The target is a bacterial protein of the DUF3052 family, and the sequence shown may be just one domain of it. The binder is an 82-residue minibinder.

Target sequence: MTPLFTKLNLGEATRALVLDAPPSFEPEIDALLAARPALKLRRRVPSSPKLDFALAFVTTLAQVEQAAPALVAAGIGDMVLWFAYPKSTSKRYRCEFNRDTGWAALGALGALGFEPVRMVAIDEDWSALRFRRADQIGQMKRDPKRALSATGRAKAGAGRGSSDLTS

Starting binder sequence: GLERLTELFFDFLFETQGDDAVDILDQAFVQGDSYELQLIFYDFMKKGYGLEDESAAYEIFEILSDRMEAKYKRVRAELAAQ

Predicted structure:
């Protein structure tokens, strides 16, 4: 395990995907594979559900809209799902969106949608945002306007009612 | 140092979030949903230290995370004793 993939919550994943990695990220993949030789790492989204970890590099809304449904369909269980996107300070990459504006496609995926749960910095050019199925998230104290999914908005809005309103 | 920065952040968190602060900490340290706590941490660093780089704030958050978890456990222990 490498420090970066520890930060990315790779954990005990056995079937990983890294989609559209930039050249600057390839040494991290090489280090991971050297540290975890039994890990099955893919570079293309499989056509059937088998992934327990996915990290997709994106720069446009179209890429998010295309990748998100494919990645969710390819995932099993509580798959660790990350999207990496350019930092506003990156001199090498431009991002069509920001932390708040790029992720609407995640809100309707599956029966209950996905919500952001963690942010990390990858390197000088890339930030990453982790998404989790809304039904796998317990209590959500956050502004309901930032929730992406109907389930997430209900959980965030439960501050006036019981947290049991969404269970 | 890093210990003082952690103490100041918790003061900010309770000042700004009031009764929600413990729930936000529970989300981060029990449920693995640190999103809201990280946004509050960025706001703290921006207002207190002029940090405009959001990603730099998340790097500092990760450096402090063990200290923050230790302090969270003390806060929960104190609340359980009431």
């Amino acid at each position: 395990m490498t420090p970066l993939f520890t930060k990315l919550n790779l954990g005990e994943a056995t079937r990983a995907l890294v989609l559209d990695a930039p050249p600057s990220f390839e040494p991290e993949i090489d280090a991971l594979l050297a540290a975890r030789p039994a890990l099955k790492l893919r570079r293309r989204v499989p056509s059937s559900p088998k992934l327990d970890f996915a990290l997709a590099f994106v720069t446009t809304l179209a890429q998010v809209e295309q990748a998100a449904p494919a990645l969710v369909a390819a995932g099993i269980g509580d798959m660790v799902l990350w999207f990496a996107y350019p930092k506003s300070t990156s001199k090498r990459y431009r991002c069509e969106f920001n932390r708040d504006t790029g992720w609407a496609a995640l809100g309707a995926l599956g029966a209950l949608g996905f919500e952001p749960v963690r942010m990390v910095a990858i390197d000088e050019d890339w930030s990453a945002l982790r998404f989790r199925r809304a039904d796998q998230i317990g209590q959500m104290k956050r502004d309901p306007k930032r929730a992406l999914s109907a389930t997430g908005r209900a959980k965030a809005g439960a501050g006036r009612g019981s947290s049991d309103l969404t269970s | 140092g890093l210990e003082r920065l952690t103490e100041l952040f918790f003061d900010f968190l309770f000042e700004t979030q009031g009764d929600d602060a413990v729930d936000i900490l529970d989300q981060a340290f029990v449920q693995g949903d640190s999103y809201e706590l990280q946004l509050i941490f960025y706001d703290f660093m921006k207002k207190g230290y002029g940090l405009e780089d959001e990603s730099a704030a998340y790097e500092i958050f990760e450096i402090l995370s063990d200290r923050m978890e230790a302090k969270y456990k003390r806060v929960r222990a104190e609340l359980a004793a009431q």

The site centers on a target strand running from Pro116 to Ala121, beside a second strand that includes Ser127, Leu129, Arg130 and Arg132. Around them lie a loop from Ile137 to Arg142, the loop residues Lys87, Thr89 and Arg99, and two helix residues, Lys7 and Arg146. Much of this surface is positively charged, with greasy spots at Val117, Met119 and Leu129. The binder meets it mainly with helices 2, 3 and 4. Everything below, structures and outcomes alike, is computed; no experiment has tested it.

Each design below changes the parent sequence, meaning the best one so far. All changes are in the binder.

Problem: Take Y35W/E36Q, at the start of helix 3. Tyr35 packs against the target's Pro116, Val117, Met119, Leu129 and Arg142, and its backbone bonds to that of Val117. Glu36 packs on Arg142 and forms a salt bridge with Arg146. True or false: Y35W/E36Q would cost the binder some of its predicted binding to the target.

Solution: True; some binding is predicted to be lost, and the parent sequence stays. Trp35 keeps every old contact and adds the target's Arg99. Gln36 still packs on Arg142 but has no salt bridge, and losing a negative charge beside arginines may be the cost.

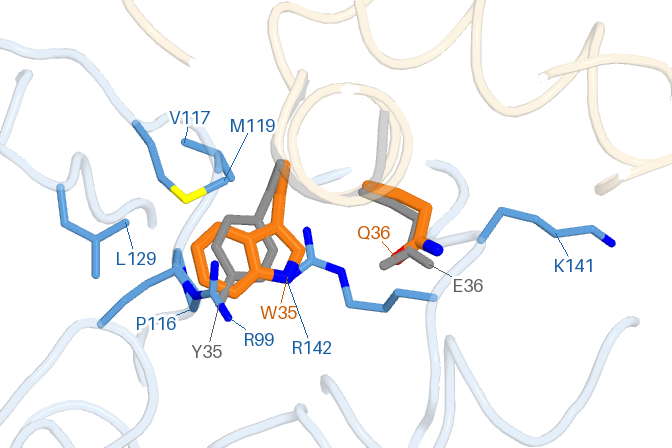
Y35W/E36Q, with the old side chains in gray, the new ones in orange and target residues including Val117, Met119 and Arg142 in blue. Throughout, dashed lines are the polar contacts of just the one model drawn; the text counts only contacts that most of the models share.

Problem: Now try D33S/Y35L. Asp33, in the loop before helix 3, packs on the target's Val117 and forms a salt bridge with Arg142. Tyr35 sits in its greasy pocket as before. Does D33S/Y35L compromise predicted recognition of the target?

Solution: No, recognition is predicted to be about the same, and the parent sequence is kept. Ser33 touches only Val117, and Leu35 loses Leu129 and Arg142 but keeps its backbone bond. Glu36 now forms a salt bridge with Arg142 instead of Arg146, which may make up for the charge lost at 33.

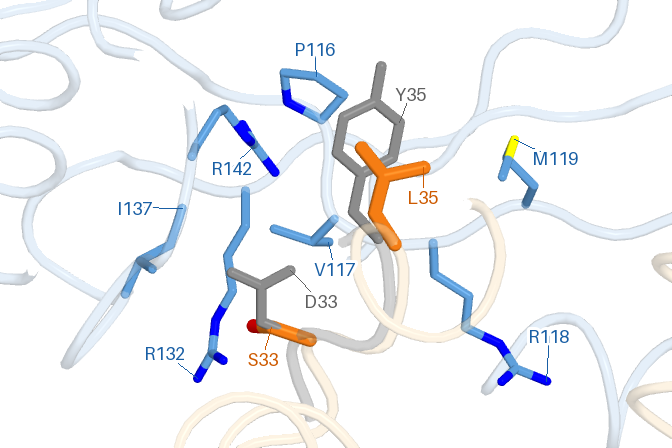
D33S/Y35L beside the target's Pro116, Val117, Met119 and Arg142.

Problem: Consider D33E/Y35F, which lengthens the acid at 33 and removes only the hydroxyl at 35. The old residues touch what they did before: Val117 and Arg142 for Asp33, the greasy pocket for Tyr35. Does D33E/Y35F make the modelled binder–target association less stable?

Solution: No, predicted stability is about the same, so the parent sequence does not change. Phe35 keeps all of Tyr35's contacts, as its similar size and aromatic ring would suggest. Glu33 packs on the target's Val117 and Ile137 and forms its salt bridge with Arg132 instead.

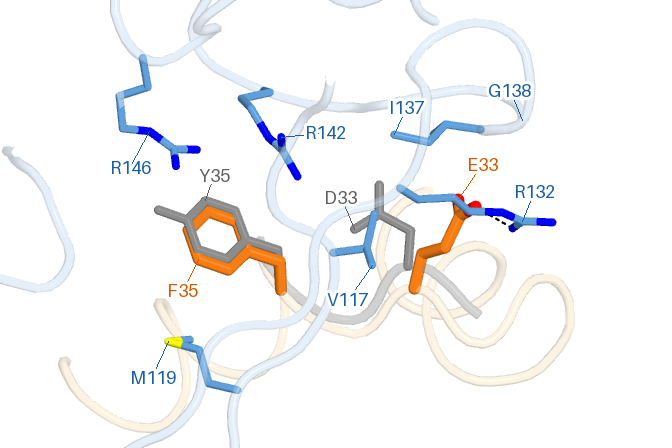
D33E/Y35F beside the target's Val117, Met119, Arg132 and Arg142.

Problem: Next comes S34I/L39F, both in helix 3. Ser34 pairs backbone to backbone with the target's Val117, while Leu39 packs on Arg99, Met119 and Arg146. Hypothetically, would S34I/L39F make this binder worse at binding the target or better?

Solution: Much worse, by prediction, and the parent sequence remains. Yet Ile34 keeps its backbone bond and adds packing on the target's Arg118, and Phe39 touches the same three residues as Leu39. The listed contacts don't explain the drop; the added greasy bulk may simply fit poorly.

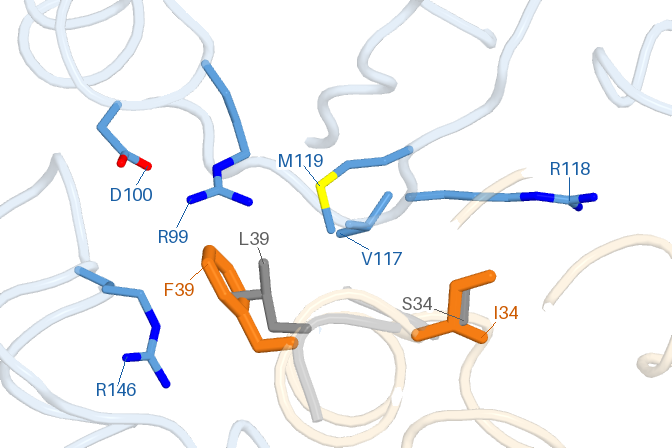
S34I/L39F beside the target's Arg99, Val117, Arg118, Met119 and Arg146.

Problem: Look at G32E/E36D. Gly32, in the loop, makes only slight contact with the target's Val117. Glu36 packs on Arg142 and forms a salt bridge with Arg146. Does G32E/E36D disrupt the binder's predicted association with the target?

Solution: No, association is predicted to be promoted, and both changes are carried forward. Glu32 forms a salt bridge with the target's Arg130, and Asp36 now forms one with Arg142. Ser34's side chain also gains a hydrogen bond to Val117's backbone. The extra negative charge plausibly suits this basic surface, though the two changes were not separated.

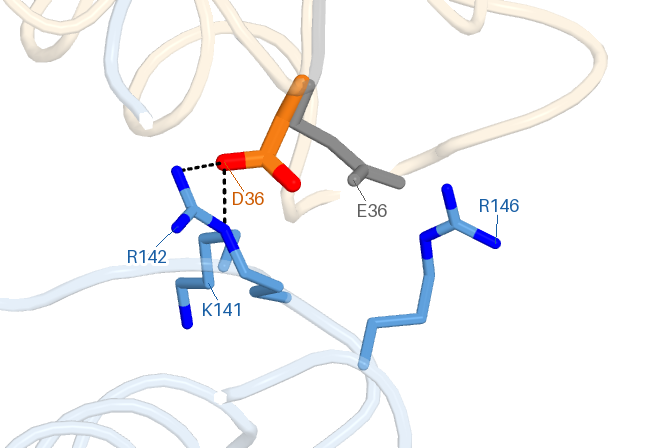
E36D beside the target's Lys141, Arg142 and Arg146.

Problem: Starting from that new parent, take D33N/S34T. Asp33 packs on the target's Val117 and Ile137 and forms a salt bridge with Arg142. Ser34 bonds to Val117's backbone through both its own backbone and its side chain. If we introduced D33N/S34T, should we expect the binder to improve?

Solution: Yes, improvement is expected, and both changes join the parent sequence. Asn33 keeps Val117 and swaps the salt bridge for a hydrogen bond to Arg142, while Thr34 keeps both of Ser34's bonds. These contacts don't show where the gain comes from.

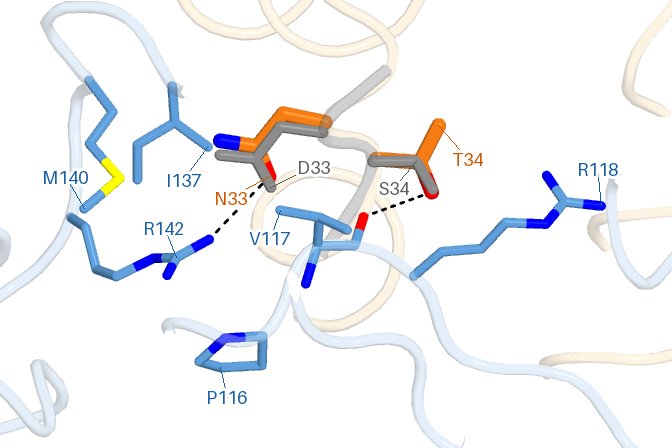
D33N/S34T beside the target's Val117, Arg118, Ile137 and Arg142.

Problem: Turn to Q38E/E59N. Gln38, in helix 3, packs on the target's Met119, and its side chain bonds to that residue's backbone. Glu59, in helix 4, packs on Ala121 and forms a salt bridge with Lys7. True or false: Q38E/E59N would cost the binder some of its predicted binding to the target.

Solution: True; a large loss is predicted, and the parent sequence stands. Glu38 keeps its hydrogen bond and also packs on Arg118, so its contacts offer no explanation. Asn59 only grazes the target's Lys7 and Ala121, and the missing charge opposite Lys7 may contribute.

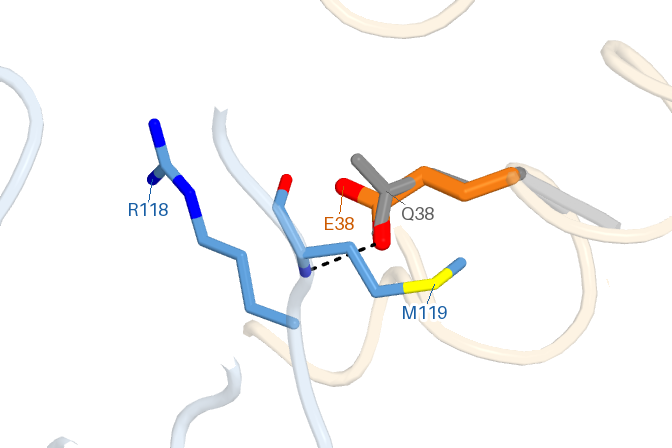
Q38E beside the target's Arg118 and Met119.

Problem: Consider L39K/E62K. Leu39 packs on the target's Arg99, Met119 and Arg146. Glu62, in helix 4, packs on Lys7 and forms a salt bridge with Arg118. Does L39K/E62K compromise predicted recognition of the target?

Solution: Yes, recognition is predicted to be severely compromised, and the parent sequence is retained. The model settles on no reliable placement for this design, so its new contacts can't be read. A likely reason is repulsion: both lysines bring positive charge to a positively charged surface.

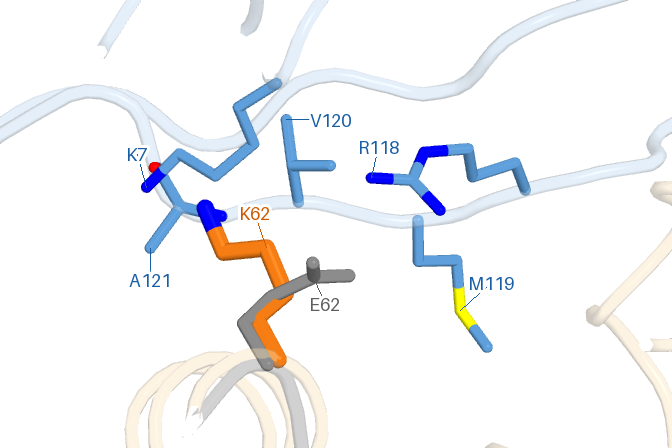
E62K, laid onto the earlier design's pose, beside the target's Lys7, Arg118, Met119 and Ala121.

Problem: Now try D53R/E54F, where helix 4 begins. Asp53, in the loop, makes only slight contact with the target's Thr89. Glu54 packs on Arg99 and forms a salt bridge with it. Does D53R/E54F make the modelled binder–target association less stable?

Solution: Yes, it is predicted to become less stable, and the parent sequence holds. Arg53 packs on Thr89, and Phe54 packs on the target's Arg99 and Met119, but the salt bridge is gone. So is a hydrogen bond from the binder's Ser55 to Lys87. Trading acids for a base and a neutral ring may suit this basic area poorly.

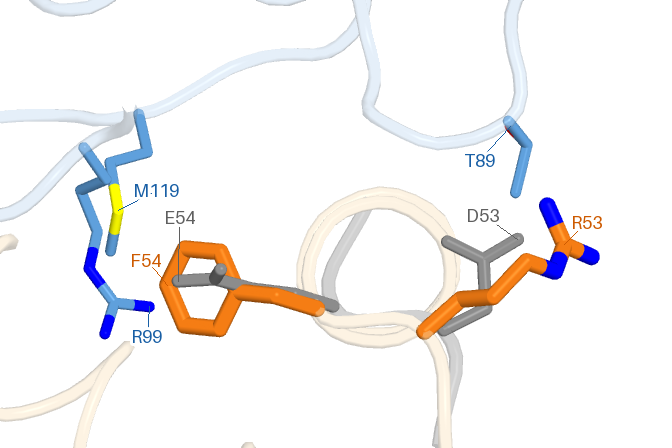
D53R/E54F beside the target's Thr89, Arg99 and Met119.

Problem: Take T34S/E54D, two modest trims. Thr34 bonds to the backbone of the target's Val117 through its own backbone and its side chain. Glu54 packs on Arg99 and forms a salt bridge with it. Hypothetically, would T34S/E54D make this binder worse at binding the target or better?

Solution: Neither, by prediction; the two are about level, and the parent sequence is unchanged. Ser34 keeps only the backbone bond, while Asp54 keeps the salt bridge. The binder's Asp23 gains a hydrogen bond to the target's Gln139, which may help offset the losses.

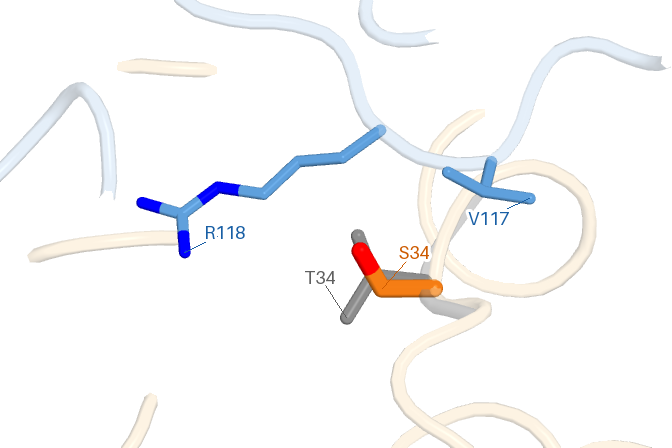
T34S beside the target's Val117 and Arg118.

Problem: Look at Y35W/Q38T. Tyr35 fills its pocket of Pro116, Val117, Met119, Leu129 and Arg142 on the target, and Gln38 packs on Met119 and bonds to its backbone. Does Y35W/Q38T disrupt the binder's predicted association with the target?

Solution: Yes, association is predicted to be strongly disrupted, and the parent sequence stays in place. Trp35 touches everything Tyr35 did. Thr38 still packs on Met119 but loses the hydrogen bond, perhaps because its side chain is shorter. Thr34's side-chain bond to the target's Val117 disappears too.

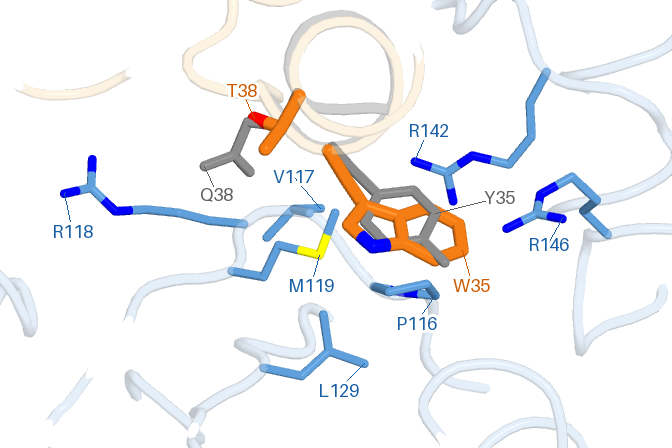
Y35W/Q38T beside the target's Val117, Met119, Leu129 and Arg142.

Problem: Consider N33D/D36E, which returns both positions to their starting residues. Asn33 packs on the target's Val117 and bonds to Arg142; Asp36 packs on Arg142 and forms a salt bridge with it. If we introduced N33D/D36E, should we expect the binder to improve?

Solution: No, expect a decline; the parent sequence keeps Asn33 and Asp36. Asp33 gains a salt bridge with the target's Arg142, while Glu36 loses its own and only packs there. One salt bridge replaces another, so the contacts don't clearly account for the result.

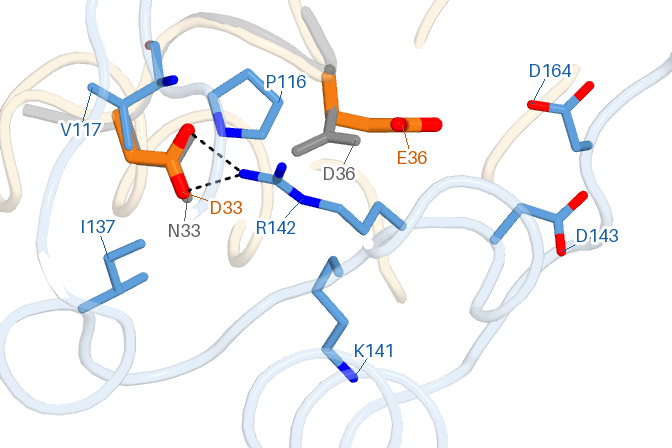
N33D/D36E beside the target's Val117, Ile137, Lys141 and Arg142.

Problem: Turn to Q31T/Q38F. Gln31, at the end of helix 2, bonds through its backbone to the target's Arg132. Gln38 packs on Met119 and bonds to its backbone. True or false: Q31T/Q38F would cost the binder some of its predicted binding to the target.

Solution: True; the predicted loss is large, and the parent sequence persists. Thr31 has no lasting contact with the target. Phe38 packs on Met119 but, with no polar group in its side chain, cannot replace the hydrogen bond. Asn33 and Thr34 also lose side-chain bonds to Arg142 and Val117.

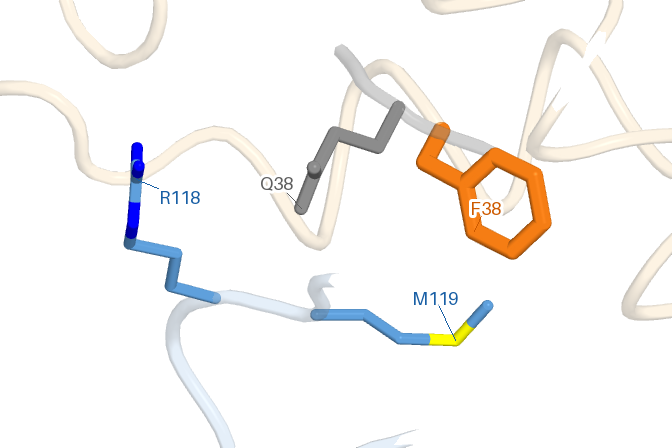
Q38F beside the target's Arg118 and Met119.

Problem: Try the same two positions with Q31L/Q38W. The old contacts are again Gln31's backbone bond to the target's Arg132, and Gln38's packing and hydrogen bond at Met119. Does Q31L/Q38W compromise predicted recognition of the target?

Solution: Yes, recognition is predicted to be badly compromised, and the parent sequence is left alone. Leu31 only brushes the target's Gln139. Trp38 packs on Met119 without the hydrogen bond, and Asn33 and Thr34 again lose theirs. Large aromatic bulk may be a poor substitute for glutamine's polar side chain at 38.

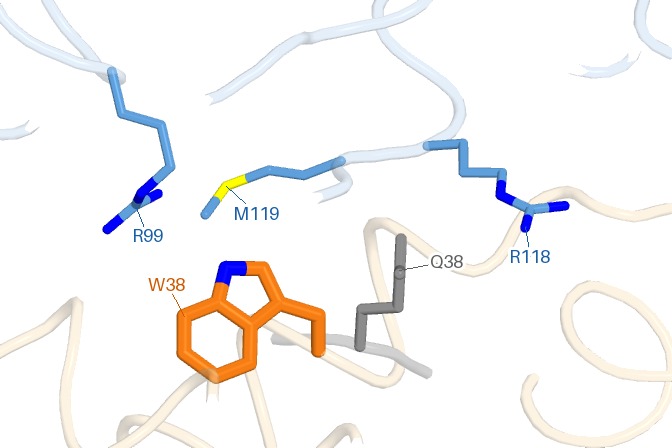
Q38W beside the target's Arg99, Arg118 and Met119.

Problem: Next is I24L/Y58W. Ile24, in helix 2, packs on the target's Lys141. Tyr58, in helix 4, packs on Met119. Does I24L/Y58W make the modelled binder–target association less stable?

Solution: No, it is predicted to become more stable, and both changes enter the parent sequence. Leu24 still packs on Lys141, and Trp58 covers the target's Met119 and Val120. The larger aromatic surface may help, but Leu24's share is unknown.

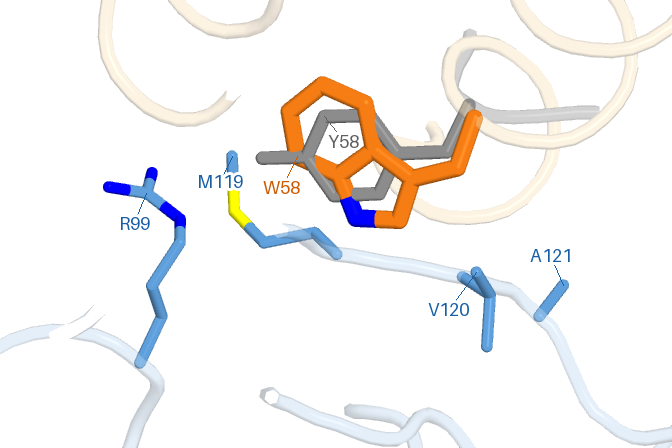
Y58W beside the target's Arg99, Met119, Val120 and Ala121.

Problem: Finally for this parent, take Q31T/Y35I. Gln31 bonds through its backbone to the target's Arg132 and through its side chain to the backbones of Gly138 and Gln139. Tyr35 fills its usual pocket. Hypothetically, would Q31T/Y35I make this binder worse at binding the target or better?

Solution: Worse, by prediction, and the parent sequence survives. Thr31 keeps only the backbone bond, and Ile35 loses Leu129 and Arg142. Leu35 lost those two earlier at no clear cost, so the missing side-chain bonds at 31 may matter more here.

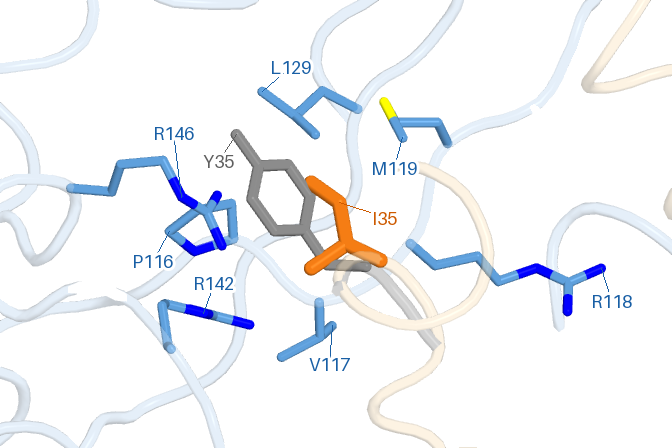
Y35I beside the target's Pro116, Val117, Met119, Leu129 and Arg142.

The best design overall is therefore the parent sequence just tested, which carries I24L, G32E, D33N, S34T, E36D and Y58W. It is predicted to bind far better than the starting binder.

Final binder sequence: GLERLTELFFDFLFETQGDDAVDLLDQAFVQENTYDLQLIFYDFMKKGYGLEDESAAWEIFEILSDRMEAKYKRVRAELAAQ

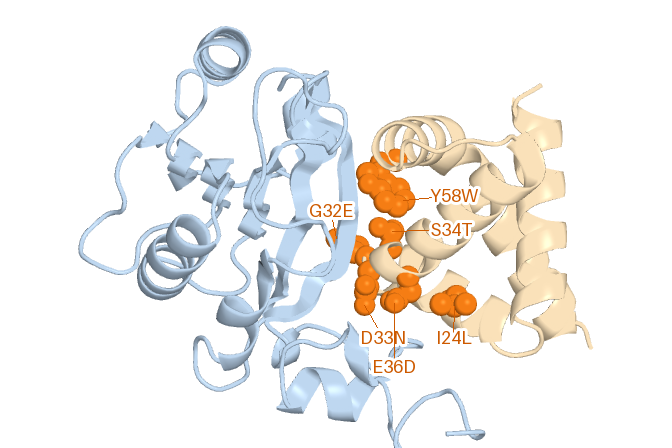
The whole final complex, with the target in pale blue, the binder in pale orange and the side chains that differ from the start as orange spheres.

What does this target want from a binder? The predictions favor negative charge facing its lysines and arginines: acids at 20, 23, 32, 36, 54 and 62, with aspartate at 36 in the best design. Position 33 is more forgiving, and asparagine serves there in the best design. Position 34 favors a small side chain, serine or threonine, beside Val117.

Position 35 wants a greasy side chain for the pocket around Val117 and Met119. Tyrosine was never bettered, and phenylalanine and leucine held level in their pairs. Keep glutamine at 38: every design that replaced it fell far behind, though always with a second change. Keep leucine at 39 and glutamine at 31, with the same caution. At 58, a broad aromatic such as tryptophan looks favorable over Met119 and Val120.

Avoid placing lysine at 39 or 62, or giving up the acid at 54. Because every design paired two changes, these lessons are leads to test one change at a time.